Q: How can a nanobody grip a site made of short strands and the loops at both ends of a chain, where greasy side chains sit among charges and exposed backbone? The target is the bacterial UPF0235 protein ENI97_07725.

Target sequence: MSANWYRWQDDTLTLWLRVQPKASRDEIIGPSDDGQRGMSLKIRITAPPVDGQANTQLIKFLAKSFGVAKSRVRIVAGDNGRHKQVRIHSPTRLPPTVPPAE

Starting nanobody: QVQLQESGGGLVQPGGSLRLSCAASGRTFSRYNMSWFRQAPGKEREFVAVAAGGSGLTFYADSVQGRFTVSRDDAKNTVYLQMNSLKPEDTAVYYCAIPRPYSTDRDSYYWGQGTQVTVSA

This is the structural model for those sequences.
Amino acid sequence: MSANWYRWQDDTLTLWLRVQPKASRDEIIGPSDDGQRGMSLKIRITAPPVDGQANTQLIKFLAKSFGVAKSRVRIVAGDNGRHKQVRIHSPTRLPPTVPPAE
Amino acid sequence: QVQLQESGGGLVQPGGSLRLSCAASGRTFSRYNMSWFRQAPGKEREFVAVAAGGSGLTFYADSVQGRFTVSRDDAKNTVYLQMNSLKPEDTAVYYCAIPRPYSTDRDSYYWGQGTQVTVSA
Repeated sequence: MSANWYRWQDDTLTLWLRVQPKASRDEIIGPSDDGQRGMSLKIRITAPPVDGQANTQLIKFLAKSFGVAKSRVRIVAGDNGRHKQVRIHSPTRLPPTVPPAE
Repeated sequence: QVQLQESGGGLVQPGGSLRLSCAASGRTFSRYNMSWFRQAPGKEREFVAVAAGGSGLTFYADSVQGRFTVSRDDAKNTVYLQMNSLKPEDTAVYYCAIPRPYSTDRDSYYWGQGTQVTVSA
């Protein structure tokens, strides 16, 4: 059970996501209760839940949202599921629910 | 050295209220989530509420939504839990927790020693 949807290590941001596919638009919703996982950052993605399509769109959306090239966004766990762990190197923009590193 | 000190626990009747406090020392935590967990006898520790770092937005486990309010005072490096409409199932040791800054482990926290909350007729 976790109260963390993000962690910083140096300039690398780790996010614990719950991804909702087939949405009307790509959108960062915010932290939401994810049952036994605790709080996850809920994200809506327009792509269908077909392997590869959702991940490709997620990477593109996160790169744009966090102000980095796509090569700086990496899914490090949960490739085939809706619960994903993602790392973003040196983001230049952040949502209100993710404060900058100290 | 970081220290977390909870206070405000006690014995209360069903329907009653308690306010918990947790004072953090050793460093500033204004950008870190400050959270409450609880552990009832024979159960695993579970998430209760979090006051997010930076923004101060609050989030709750479904079981306490609408009854508990978490807040923080960053000037005092302190997080609070106002518990209303208490039920016997809220009986637990309540812990405050703050993520360790230099760990990539999602669940690596500084923990307080806990404060007992007992709700009984």

A: It must combine nonpolar packing with well-placed polar partners. All structures and binding outcomes here are computed from models, not measured. Numbering runs sequentially along each chain, not by an antibody scheme, and swaps always refer to the binder.

Q: How does N33P affect the predicted favourability of binding?

A: It falls sharply. In CDR1, N33 hydrogen-bonds to target Y6 and the backbone of A3. Proline can donate neither bond, and no reliable binding arrangement emerges.

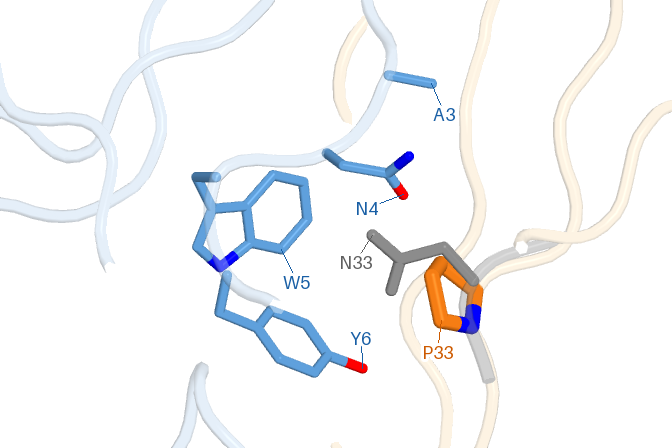
N33P overlaid on the earlier pose near target A3 and Y6, with the old side chain gray, the new orange and target residues blue. Dashes in these pictures mark polar contacts in a single prediction; the text follows the consensus of the predictions, so the two can differ.

Q: Verdict on N33P with S55A and S103T?

A: Predicted to be highly detrimental. S55 in CDR2 only grazes target P96, while S103 in CDR3 makes a backbone hydrogen bond to target R7. Changing them alongside N33 still leaves the placement uncertain.

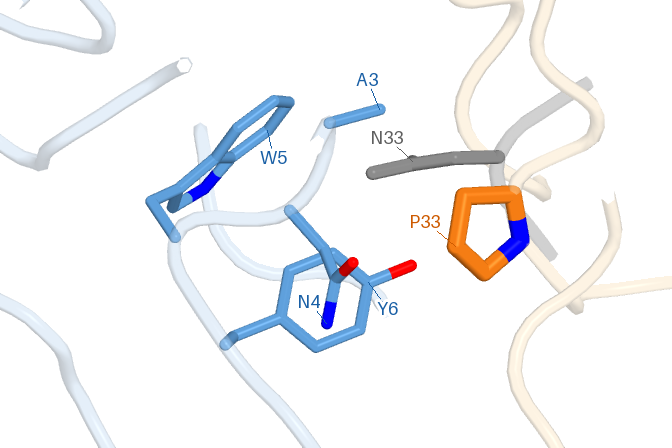
N33P near target A3, W5 and Y6.

Q: Is binding preserved with N33P, A52L and S55A?

A: Preserved and improved, the prediction says. The binder shifts, and P33 now rests against target W5 and P99. In CDR2, L52 keeps alanine's contact with target W5 and adds T97, while A55 has no lasting contact. The larger leucine may support a nonpolar fit that suits proline, though its effect is not isolated. All three swaps carry forward.

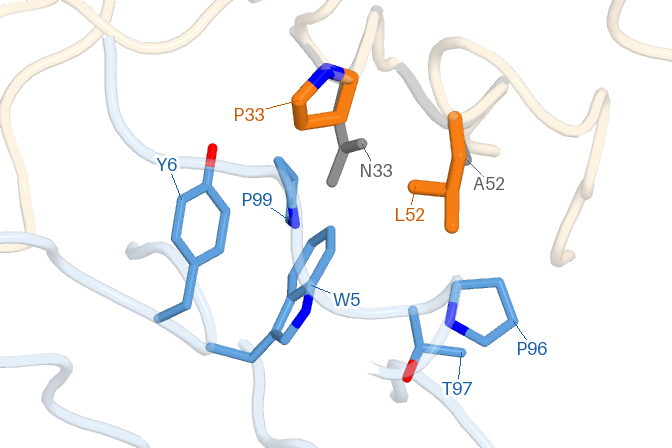
N33P and A52L near target W5, T97 and P99, with the old binder overlaid on the new pose.

Q: Is the L52M, Y102R, Y109W variant stronger, weaker or unchanged?

A: A stronger predicted binder, and all three are kept. M52 retains target W5 and T97. In CDR3, R102 turns packing against target E102 into a salt bridge, pairing opposite charges. W109 trades target S2 for W5 and still hydrogen-bonds to N4. This variant alone cannot divide the credit.

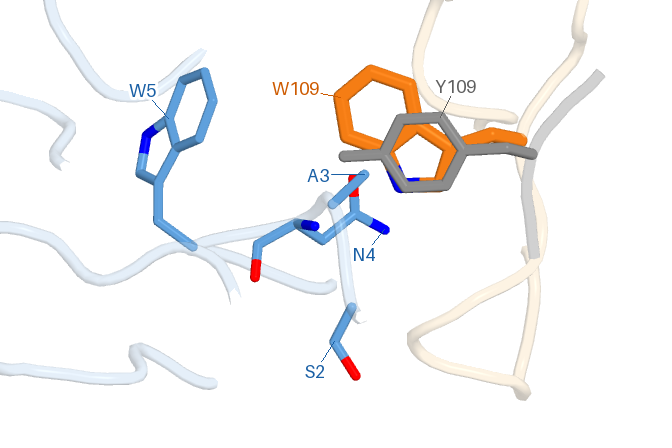
Y109W beside target S2, A3, N4 and W5.

Q: What do V50P, P101E and S103N do to affinity?

A: Predicted affinity drops steeply, with no trustworthy pose. Binder V50 and S103 make only glancing contacts, but P101 lies against target E102. Glutamate there could repel it, and moving prolines may reshape CDR2 and CDR3.

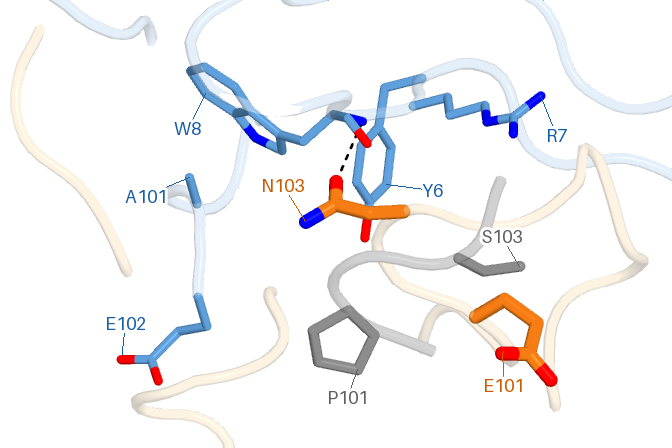
S103N and P101E near target R7, W8 and E102.

Q: Is W109Y an improvement or a regression over the best design so far?

A: A predicted improvement, so tyrosine returns. It gives up target A3 and W5, keeps the hydrogen bond to N4 and adds one to the S2 backbone. Binder Y32 and R45 also gain bonds to the backbone of target E102 and M1, respectively. Tryptophan may be too bulky here, and the earlier gain probably came from M52, R102 or both.

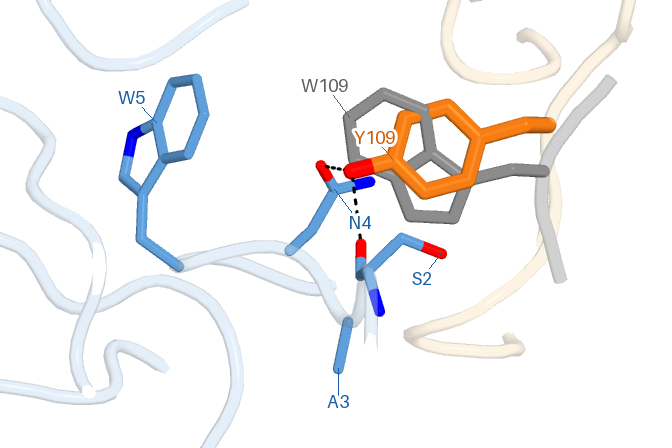
W109Y beside target S2, N4 and W5.

Q: How does binding favourability respond to P99Q?

A: It goes down in the prediction. Binder P99, in CDR3, merely brushes target N4 and Y6, whereas glutamine hydrogen-bonds to both. However, binder R31 loses its hold on target P100 and E102. Proline's rigidity may be worth more than the new bonds.

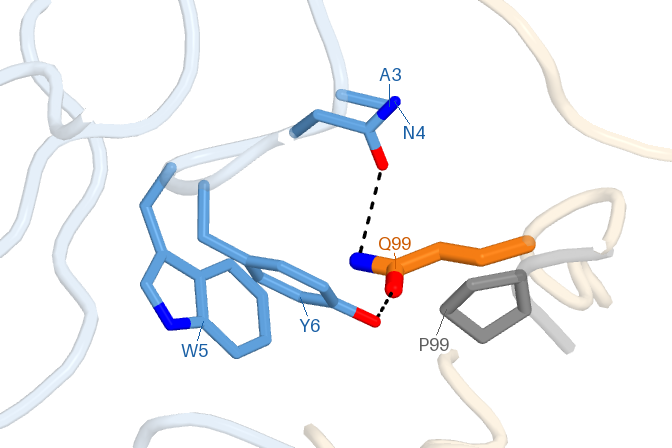
P99Q beside target N4 and Y6.

Q: Your verdict on R102A, T104G and R106I?

A: Strongly detrimental as modelled, with no dependable pose. In CDR3, R106 packs against target A3, N4 and W16 and hydrogen-bonds to the backbone of N4, R37 and M39. Isoleucine's side chain cannot donate such bonds. Alanine also shortens the reach toward target E102, and glycine may loosen the loop.

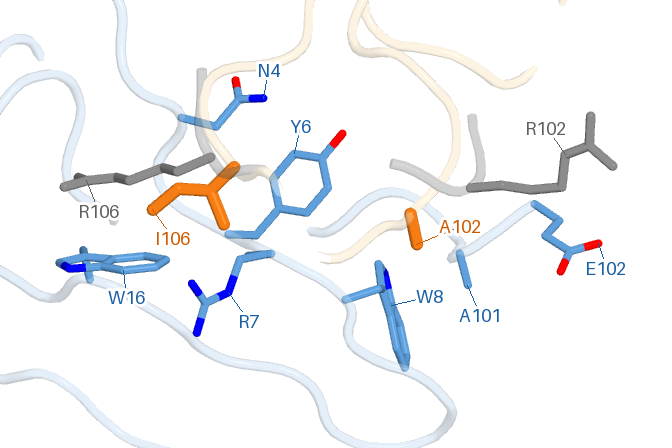
R106I and R102A overlaid on the earlier pose near target N4, W16 and E102.

Q: Does binding hold up with M52V?

A: No, it is predicted to weaken. Methionine lies against target W5 and T97, while valine loses W5 and only skims P31, P96 and T97. It seems too short for the space.

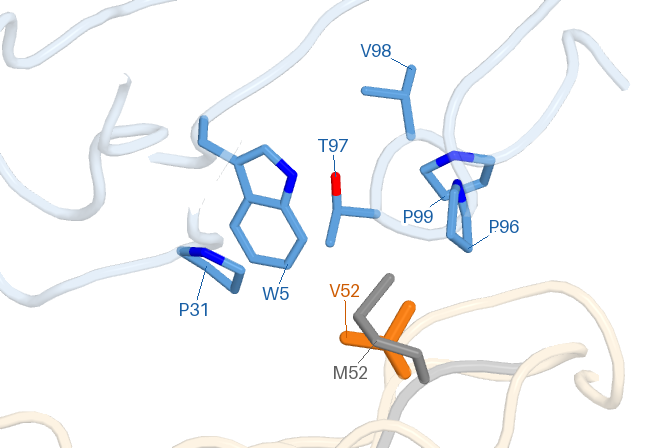
M52V near target W5, P31 and T97.

Q: Stronger, weaker or unchanged for M52D, A55P and F59L?

A: Much weaker by prediction, and the binder finds no convincing position. Aspartate brings charge to the contact with target W5. Leucine replaces the CDR2 ring covering target G30, P31 and T97, and proline constrains the same loop. Any of these could contribute.

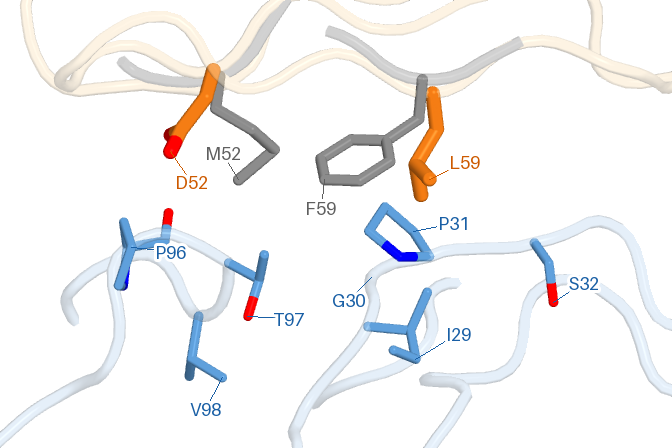
F59L and M52D overlaid on the earlier pose near target G30, P31 and T97.

Q: Evaluate the effect of L57Y, F59V and Y109G.

A: Computed affinity decreases greatly, and the pose moves. Binder Y57 still meets target P96, but V59 scarcely reaches P31, and G109 lets go of S2 and N4. Shrinking two aromatic side chains probably costs too much packing.

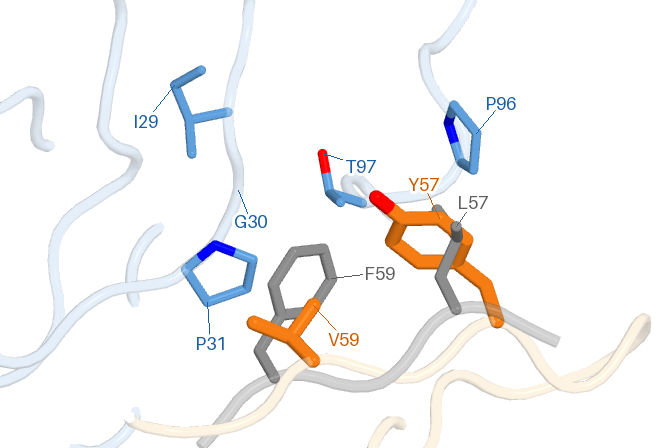
F59V and L57Y near target P31 and P96.

Q: Do F59G, D105K and R106K improve on the best design so far?

A: They are a large predicted regression, without a credible pose. Glycine removes the ring over target P31, and D105K puts a positive charge near target R7. Lysine at 106 keeps the charge but lacks arginine's spread of hydrogen-bond donors.

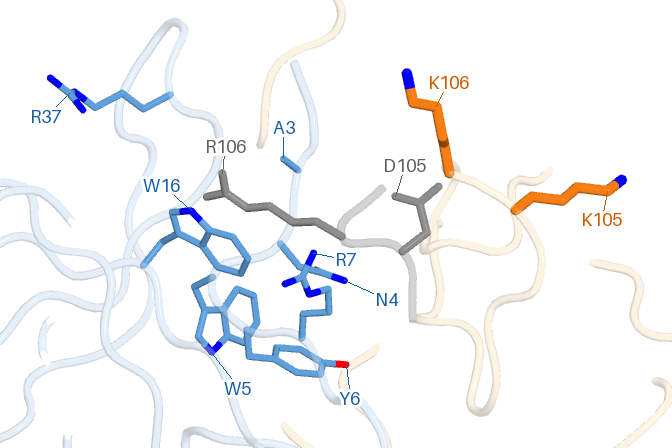
R106K and D105K overlaid on the earlier pose near target N4, R7 and W16.

Q: How favourable is binding with P33W, V50I and R106I?

A: Far less so in the model, which cannot place the binder reliably. Tryptophan may crowd target W5 and P99, where proline fits. V50I enlarges a residue just touching target P31, and R106I again removes arginine's donors.

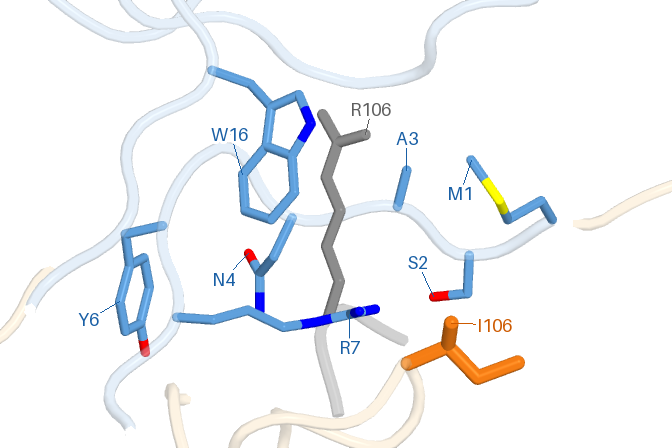
R106I near target A3, N4 and W16.

Q: And the verdict on Y109L?

A: Neutral by prediction, so tyrosine stays. Leucine packs against target A3 and N4 without tyrosine's hydrogen bonds. Those bonds appear dispensable, and suitable size may matter more.

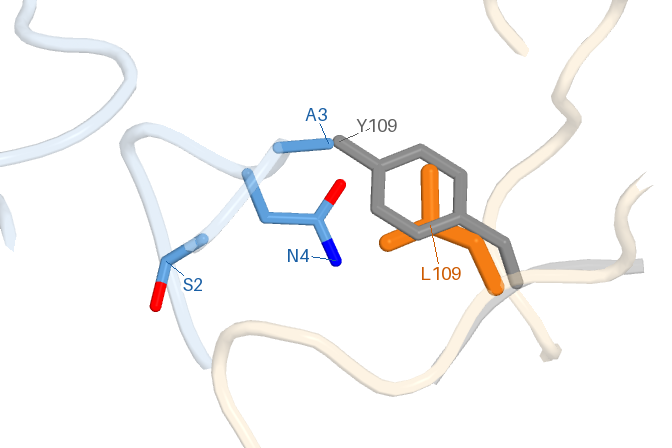
Y109L beside target S2, A3 and N4.

Q: Is binding retained with Y32D, V50L and P99K?

A: No, it is predicted to be greatly reduced, and the pose is unresolved. Y32 in CDR1 touches target E102 and bonds to its backbone, so aspartate could be repelled. The other swaps add bulk near target P31 and remove the CDR3 proline beside target N4 and Y6.

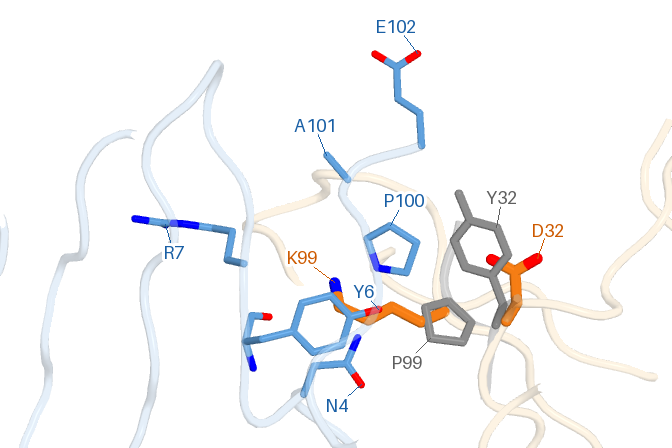
Y32D and P99K overlaid on the earlier pose near target N4, Y6 and E102.

Q: How would you sort M52I, F59Y and P99F: stronger, weaker or unchanged?

A: A much weaker predicted binder. I52 and Y59 keep their target partners, and F99 packs against target N4 and Y6. As with P99Q, binder R31 loses target P100 and E102, but the contacts do not explain so large a drop.

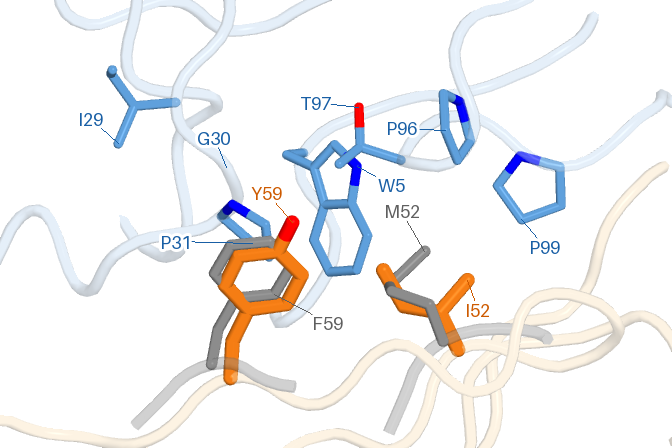
F59Y and M52I near target W5, P31 and T97.

Q: What happens to affinity with R31N, R102D and R106I?

A: It is expected to fall heavily, with no settled pose. Two arginines near target E102 go, one becoming a potentially repulsive aspartate. The side-chain bonds from R106 to the target backbone also become impossible.

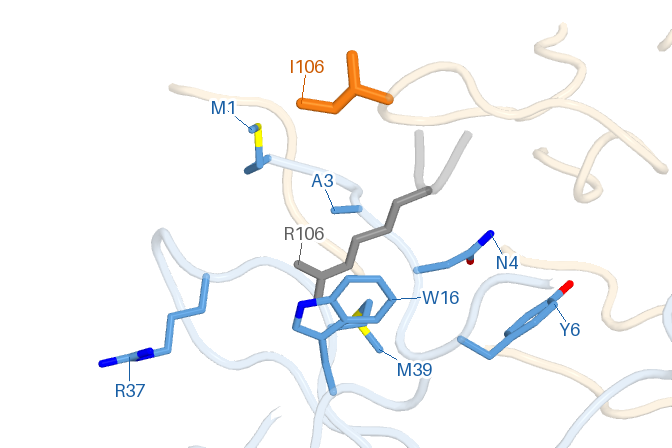
R106I overlaid on the earlier pose near target N4, R37 and M39.

Q: Is R31I an improvement or a regression?

A: Neither; it is predicted to perform on par and is not adopted. In CDR1, arginine touches target P100 and hydrogen-bonds to the E102 backbone, while isoleucine only brushes them. That hold seems optional, so losing it probably does not explain the setbacks at binder position 99.

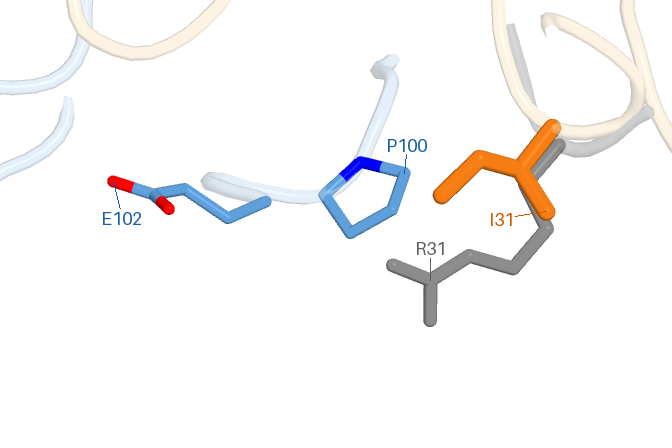
R31I beside target P100 and E102.

Q: Which design is best overall?

A: The one carrying N33P, A52M, S55A and Y102R, predicted to bind far better than the start, with a confidently modelled interface.

Final sequence: QVQLQESGGGLVQPGGSLRLSCAASGRTFSRYPMSWFRQAPGKEREFVAVAMGGAGLTFYADSVQGRFTVSRDDAKNTVYLQMNSLKPEDTAVYYCAIPRPRSTDRDSYYWGQGTQVTVSA

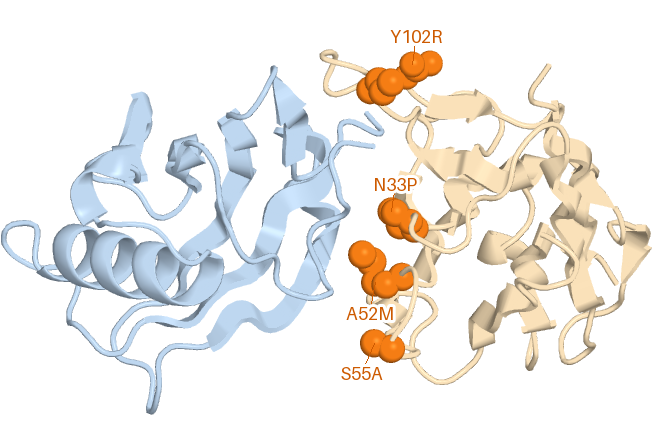
The final complex, with the target pale blue, the binder pale orange and side chains that differ from the start as orange spheres.

Q: What does this target want from a binder?

A: The predictions favor nonpolar cover over target W5, P31, P96 and T97, supplied by binder P33, M52, L57 and F59. Position 52 appears to need reach, and proline at 33 helps only in a combination that includes a larger residue there.

They also favor keeping binder R106 against the target backbone, and Y32 and R102 beside target E102, although these are only ever changed in groups. Tyrosine or leucine suits binder position 109, proline suits 99, and 31 accepts arginine or isoleucine.

They disfavor tryptophan at 109, valine at 52 and glutamine at 99. More tentatively, avoid shrinking F59 or placing acidic side chains near target E102.